Nanobody swaps against a bacterial 2Fe-2S ferredoxin-type domain

Target: MPQIIYVTPDGKRTVLEVAEGTSVMQAALANGLPGLNADCGGACQCATCHVYVEQPWAEQLSSIDDTEDAMLDCTGEPRQPNSRLSCQLMVTTALDGMVVRLPAVQ

Starting nanobody: QVQLVESGGGLVQAGGSLRLSCVVSGSTLSDNSVGWYRQAPGKQRELVAAISSEGFTRYVDSVKGRFTISKDNAKKTVYLQMNSLKPEDTADYFCNLYYFFDPGRSVWGQGTQVTVSS

Structure prediction before any mutation:
């Protein structure tokens, strides 16, 4: 199973084995990780599943669609070039070993 | 300040091997990721391989099975082992260090030339 590495704001690292087709958000919530609210349940209608993706992995992700782009401008922590909504990141074998940082504020 | 110095480039015949080194000074590899890029004449710089802060690796399809990226955190060095070299691998090779906690910032090395003759 692909592994996703979550870094909490205090720098603590948690490695989760995530089934393909599960979103980065869903895996974090299922395992009780702090720092994601997911107020809209992953419908990409809120900005509370914001994460920062480690470069250069972020450059290799699928392009950000207009809905995600608009929501990323409304996040609690400022948008950065490596910002994504974790509900939009579906885990595949191609994402094995990806490191994401959970922001302190959603 | 952080500096990256590449070495190990040179002239090699097709089918040969080279090992590139990227020595990082002024920072650590344990919190940061490094990518090896290459730029052939008249082409854009492209990612070849990357190693994450956690040691996970990624390769572009054209080098999978031929190239291996690795690192030694204690020596602050990132390596690119290049086997079964082809003329199309001829390029300037650069390492780039990304700051995970300062994502708008990265540092490039000066590059090392690899030439693969047929």
């Amino acid at each position: 199973m692909p592994q996703i590495i979550y870094v909490t704001p205090d720098g603590k690292r948690t490695v989760l084995e995530v089934a393909e087709g599960t979103s980065v958000m869903q895996a974090a919530l299922a395992n009780g990780l702090p720092g994601l609210n997911a107020d809209c349940g992953g419908a990409c209608q809120c900005a509370t599943c914001h994460v920062y993706v480690e470069q250069p992995w972020a450059e290799q992700l699928s392009s950000i669609d207009d809905t995600e782009d608009a929501m990323l401008d409304c996040t609690g922590e400022p948008r950065q070039p490596n910002s994504r909504l974790s509900c939009q990141l579906m885990v595949t074998t191609a994402l094995d070993g990806m490191v994401v940082r959970l922001p302190a504020v959603q | 300040q952080v500096q990256l110095v590449e070495s190990g480039g040179g002239l090699v015949q097709a089918g040969g091997s080279l090992r590139l080194s990227c020595v990082v000074s002024g920072s650590t590899l344990s919190d940061n990721s490094v990518g090896w890029y290459r730029q052939a004449p008249g082409k854009q710089r492209e990612l070849v391989a990357a190693i994450s802060s956690e040691g996970f690796t990624r390769y572009v399809d054209s080098v999978k099975g031929r190239f291996t990226i690795s690192k030694d955190n204690a020596k602050k060095t990132v390596y690119l082992q290049m086997n079964s070299l082809k003329p199309e691998d001829t390029a300037d090779y650069f390492c780039n260090l990304y700051y995970f906690f300062d994502p708008g910032r990265s540092v490039w090395g000066q590059g090392t030339q690899v030439t693969v003759s047929s």

The site combined target strands (Gln3, Ile5, Arg13, Val99 to Arg101), a helical stretch (Pro56, Trp57, Glu59, Gln60) and loops (Glu54, Gln55, Gly97). Numbering is sequential along each chain, and swapped residues are always the nanobody's. Every structure was predicted, and every binding outcome was computed from those models rather than measured.

1. My guess from the model was that Ser52 to Met with Arg58 to Tyr greatly weakened binding relative to the start. Both original CDR2 residues lay against target Trp57, and Arg58 hydrogen-bonded to the target's Ala94 backbone. No reliable pose emerged, possibly because of crowding or that bond's loss.

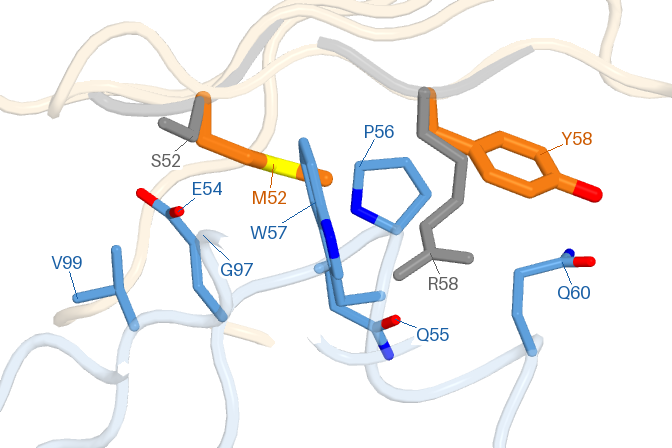
Ser52 to Met and Arg58 to Tyr overlaid on the earlier pose near target Trp57, with old side chains gray, new ones orange and target residues blue. In every panel, a dashed line is a polar contact in that particular model; the text counts only contacts that most of the models share.

2. Ser33 to Ala with Thr57 to Arg was predicted to underperform the current lead, still the start. In CDR1, Ala33 touched target Glu54 but lacked the hydroxyl that had bonded to the target's Gln55 backbone. That seemed the likelier cost, since position 57 hardly reached the target in either form.

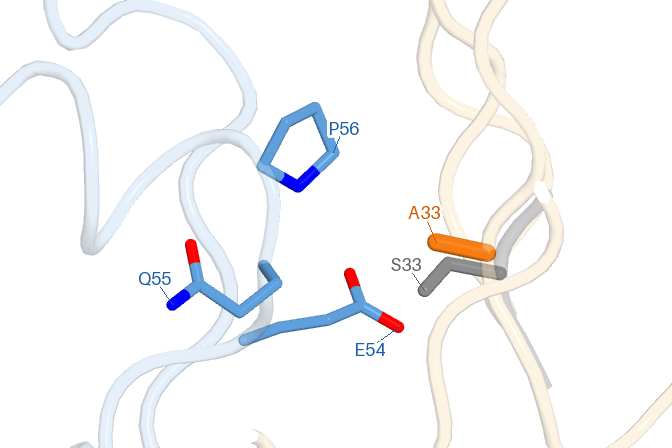
Ser33 to Ala beside target Glu54, Gln55 and Pro56.

3. With Ala50 to Leu and Pro103 to Glu in place, predicted binding fell far below the current lead's. Ala50 had nestled against target Pro56 and Trp57, and CDR3's Pro103 against target Gln80 and Asn82. The mutant could not be placed confidently, leaving the cause unclear.

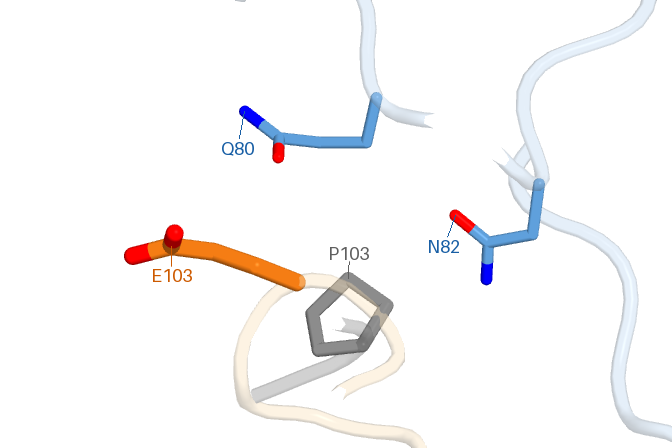
Pro103 to Glu near target Gln80 and Asn82.

4. For Ala50 to Leu with Phe101 to Gln, the computed call was much weaker binding. Phe101 had rested on target Arg101. Again no dependable pose formed, and the shared leucine suggested, without isolating it, that position 50 had little spare room.

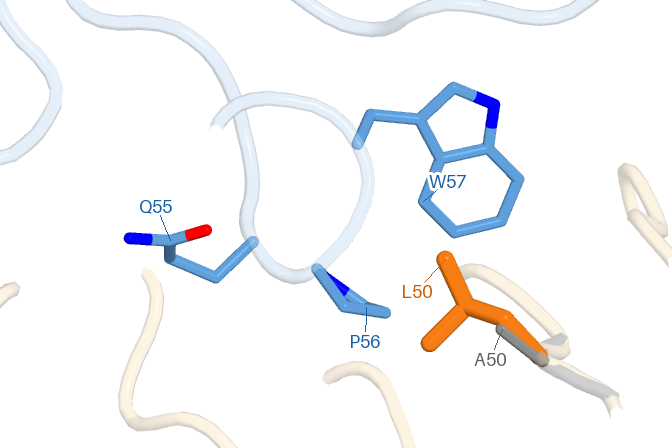
Ala50 to Leu overlaid on the earlier pose near target Pro56 and Trp57.

5. I flagged Phe56 to Leu with Pro103 to Ala as probably looser in the model. Leu56 kept target Ile5 and Gly97 but lost Gln3, while Ala103 kept target Gln80 but lost Asn82. Nanobody Glu54 also slipped off target Ile5 and Val99, so thinner packing was a plausible explanation.

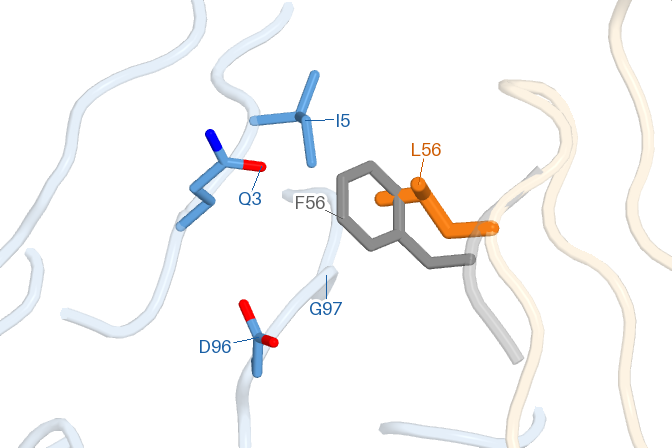
Phe56 to Leu near target Gln3, Ile5 and Gly97.

6. Modeled next was Ser52 to Asn with Tyr98 to His, which appeared to leave binding about unchanged. Asn52's amide added hydrogen bonds to target Glu54 and the Gly97 backbone. His98 retained target Gln55 but lost tyrosine's Pro56 contact and Glu59 bond. Gains and losses may have cancelled.

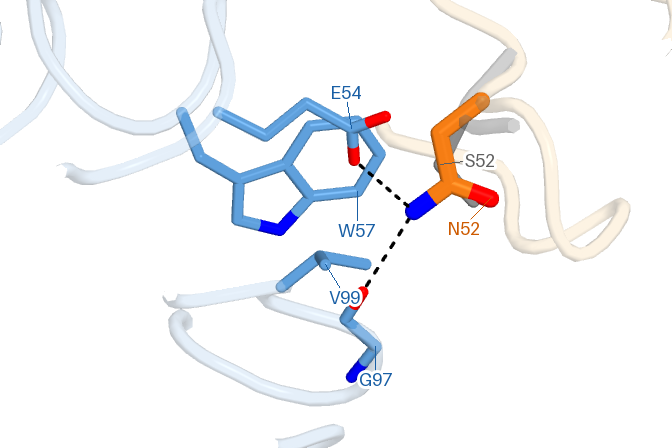
Ser52 to Asn among target Glu54, Trp57 and Gly97.

7. My reading of the prediction was that Ser52 to Asn with Arg58 to Lys strengthened binding. Asn52 made the same two bonds, and nanobody Ser53 again gained one to target Arg13. Lys58 preserved the target Trp57 contact and Ala94 backbone bond while adding Gln60. Either swap could have contributed, and this mutant became the current lead.

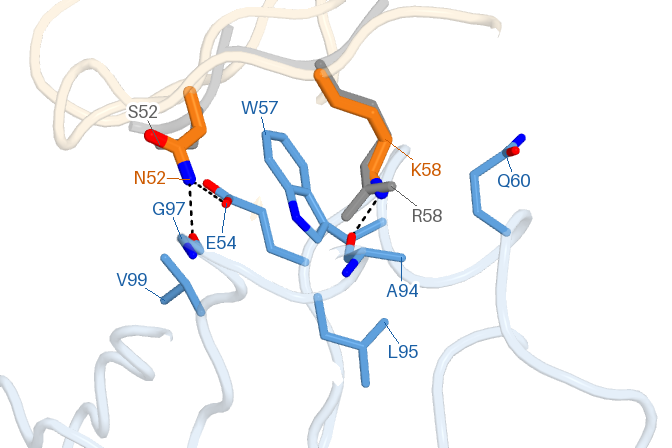
Ser52 to Asn and Arg58 to Lys around target Glu54, Trp57, Gln60 and Ala94.

8. Ser53 to Ala with Phe100 to Tyr ranked below the new lead in predicted binding. Ala53 could not bond to target Arg13. Tyr100 did, but left target Val7, Val99 and Val100, perhaps trading away useful hydrophobic packing. The two chains' Glu54 residues also came close, bringing like charges together.

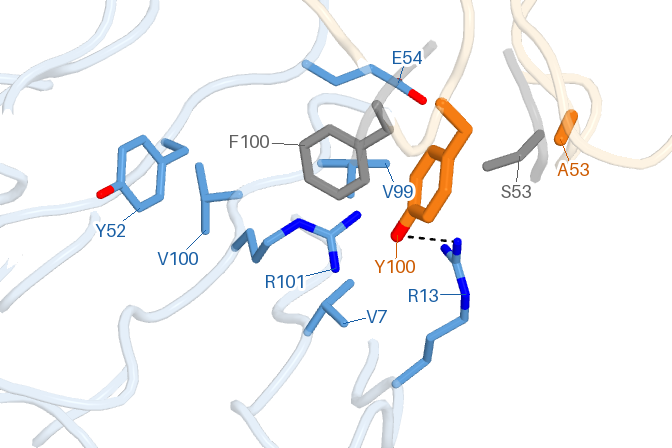
Ser53 to Ala and Phe100 to Tyr near target Val7, Arg13, Glu54 and Val99.

9. Carrying Ser33 to Asp and Phe100 to Asn, the nanobody was expected to bind far worse, and it had no trustworthy pose. Aspartate would put negative charge near target Glu54, and asparagine would remove the ring covering the target's valines. Either might have mattered.

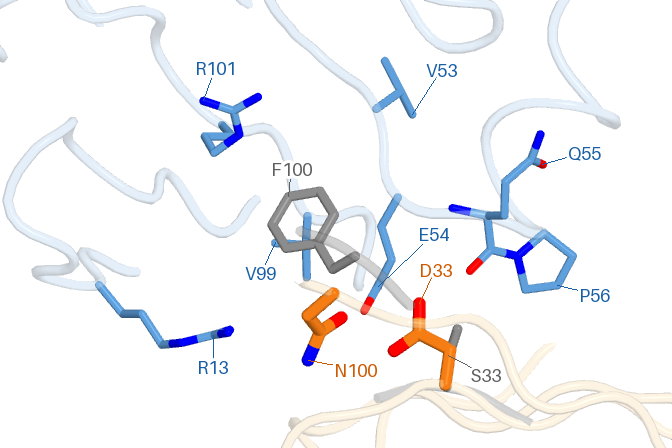
Ser33 to Asp and Phe100 to Asn overlaid on the earlier pose near target Glu54 and Val99.

10. The computed verdict on Tyr98 to Phe with Pro103 to Arg was essentially no change. Phe98 gave up the bond to target Glu59 and lay against target Glu54, Gln55 and Asn82, while Arg103 only grazed target Gln80 and Pro81. Neither the hydroxyl nor the proline looked essential.

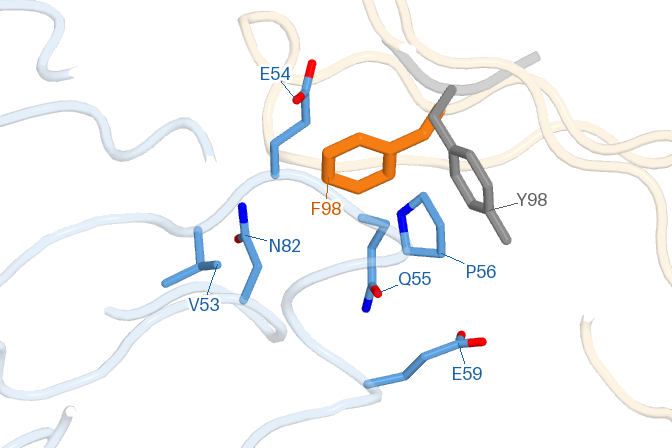
Tyr98 to Phe near target Gln55, Glu59 and Asn82.

11. I marked Ser33 to Asn with Phe56 to Lys as probably much looser, going by the model. Ser33 had bonded to the target's Gln55 backbone, and Phe56 had covered target Gln3, Ile5, Asp96 and Gly97. With no convincing pose, I could only suspect tight space at 33 or lost ring packing at 56.

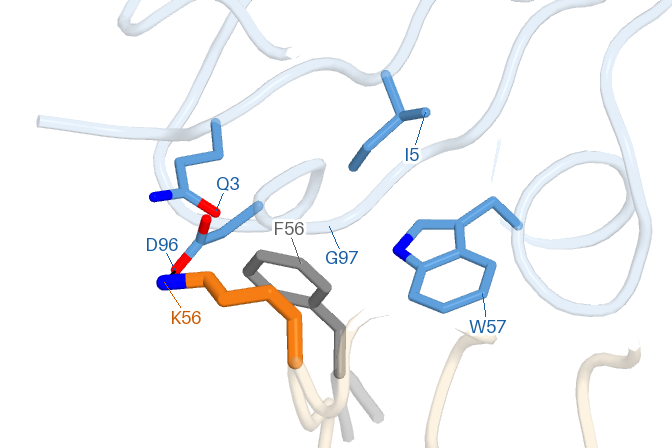
Phe56 to Lys near target Ile5, Asp96 and Gly97.

12. In the model of Ser33 to Tyr with Thr57 to Tyr, binding appeared severely impaired and the pose was uncertain. Thr57 had merely brushed target Trp57, so I suspected the large ring replacing a serine that sat close against the target's backbone.

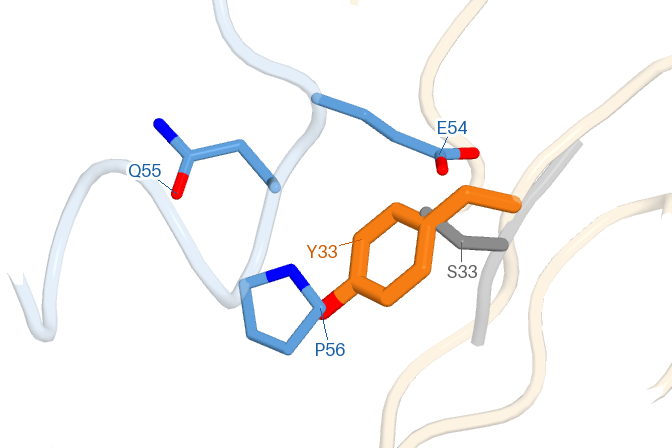
Ser33 to Tyr beside target Glu54, Gln55 and Pro56.

13. My estimate from the model was that Phe100 to Pro with Phe101 to Tyr left binding roughly unchanged. Pro100 exchanged the ring's packing for a bond from its backbone to target Arg101, which Tyr101 still touched. Nanobody Asn52 and Ser53 lost their bonds to target Glu54 and Arg13, respectively. The contacts did not explain the tie.

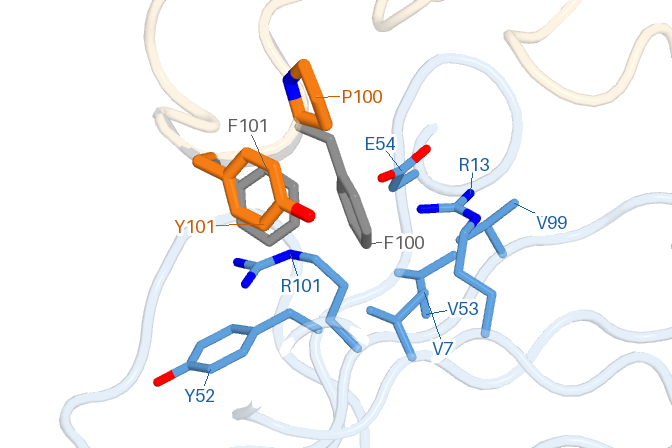
Phe100 to Pro and Phe101 to Tyr near target Val99 and Arg101.

14. Lys58 to Arg with Phe100 to Pro was computed to underperform the current lead. Arg58 reproduced lysine's contacts. Pro100 lost the target's valines and Arg101, keeping target Glu54 and bonding backbone to backbone with target Gln55. Since the previous mutant tolerated proline, lost ring packing could not be the whole story.

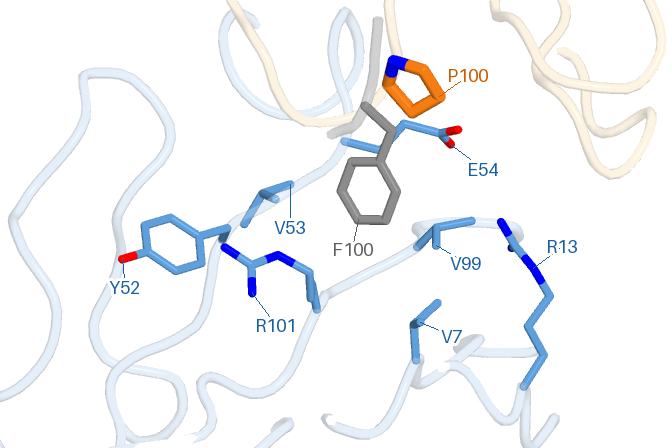
Phe100 to Pro near target Glu54, Val99 and Arg101.

15. With Phe56 to Asn and Lys58 to Gln, predicted binding dropped below the current lead's. Asn56 bonded to the target's Gly97 backbone but abandoned target Gln3, Ile5 and Asp96. Gln58 kept only target Trp57, perhaps being too short or lacking the charge to hold the Ala94 backbone.

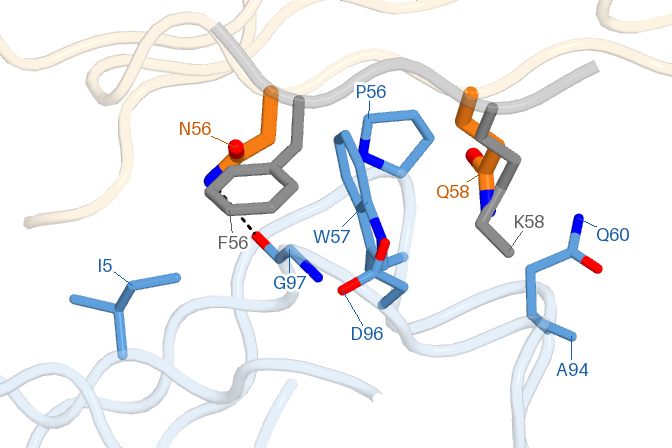
Phe56 to Asn and Lys58 to Gln near target Trp57, Ala94 and Gly97.

16. For Asn52 to Phe with Phe56 to Trp, the predicted call was greatly weakened binding, with no settled pose. Phenylalanine could not make Asn52's side-chain bonds, and two enlarged residues may have crowded the area around target Trp57 and Gly97.

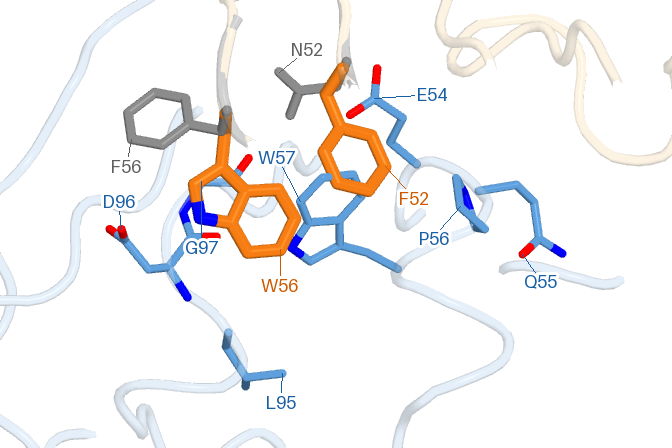
Asn52 to Phe and Phe56 to Trp overlaid on the earlier pose near target Trp57 and Gly97.

17. I flagged Thr57 to His with Tyr98 to Asp as probably tighter in the model. His57 had no lasting target contact, and Asp98 touched only target Gln55. Elsewhere, nanobody Ser33 and the Ser53 backbone gained bonds to target Glu54, and framework Tyr37 met target Glu59. The benefit may therefore have been indirect. Both swaps were carried into the current lead.

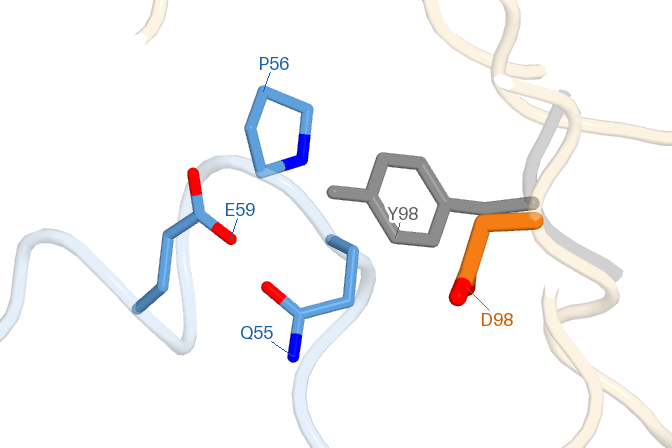
Tyr98 to Asp near target Gln55, Pro56 and Glu59.

18. When Asn52 to Asp with Lys58 to Phe was modeled, binding appeared sharply impaired and no credible pose remained. Aspartate would face target Glu54 with a like charge and no amide donor, while phenylalanine could not bond to the target's Ala94 backbone. Either could have been responsible.

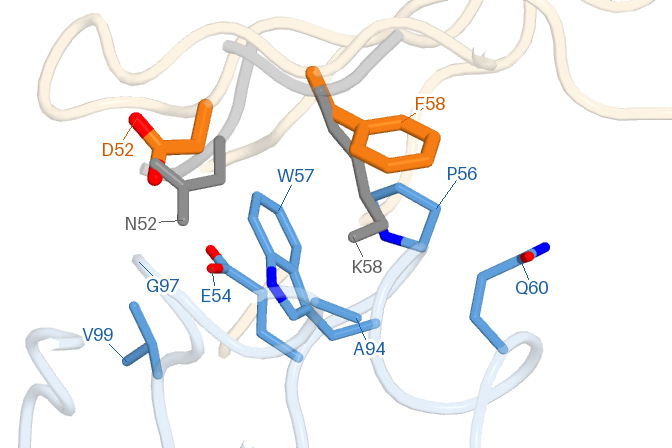
Asn52 to Asp and Lys58 to Phe overlaid on the earlier pose near target Glu54 and Ala94.

Mutant 17 was the best overall, carrying Ser52 to Asn, Thr57 to His, Arg58 to Lys and Tyr98 to Asp. It was predicted to bind far better than the start, with moderate confidence in its interface.

Final nanobody: QVQLVESGGGLVQAGGSLRLSCVVSGSTLSDNSVGWYRQAPGKQRELVAAINSEGFHKYVDSVKGRFTISKDNAKKTVYLQMNSLKPEDTADYFCNLDYFFDPGRSVWGQGTQVTVSS

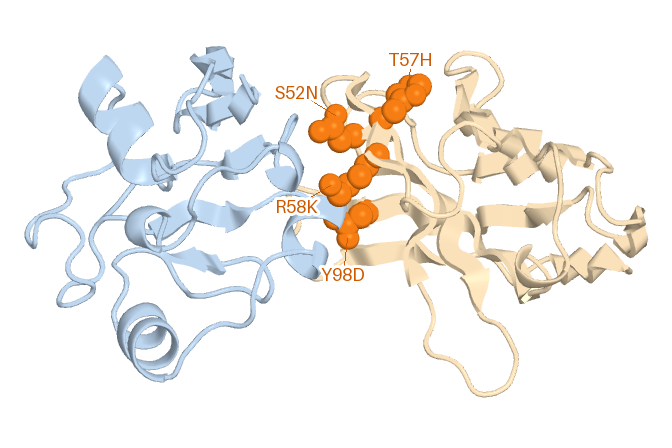
The final complex, with the target pale blue, the nanobody pale orange and changed side chains as orange spheres.

Since all swaps came in pairs, single-position preferences remained inferences. The predictions favored compact, neutral hydrogen-bond donors around target Glu54: nanobody Ser33, Asn52 and Ser53. They also favored nanobody Glu54 pairing with target Arg13, a small Ala50 against target Pro56, and a long, positive Lys58 running past target Trp57 to the Ala94 backbone.

For packing, they favored Phe56 over target Ile5 and Gly97, and Phe100 over target Val99 to Arg101, although Pro100 tied when paired with Tyr101. Positions 98 and 103 looked more forgiving, and 57 contributed little direct contact. The models argued against bulk at 33, 50 and 52, acids at 33 and 52, aromatics at 58, and replacing Phe56.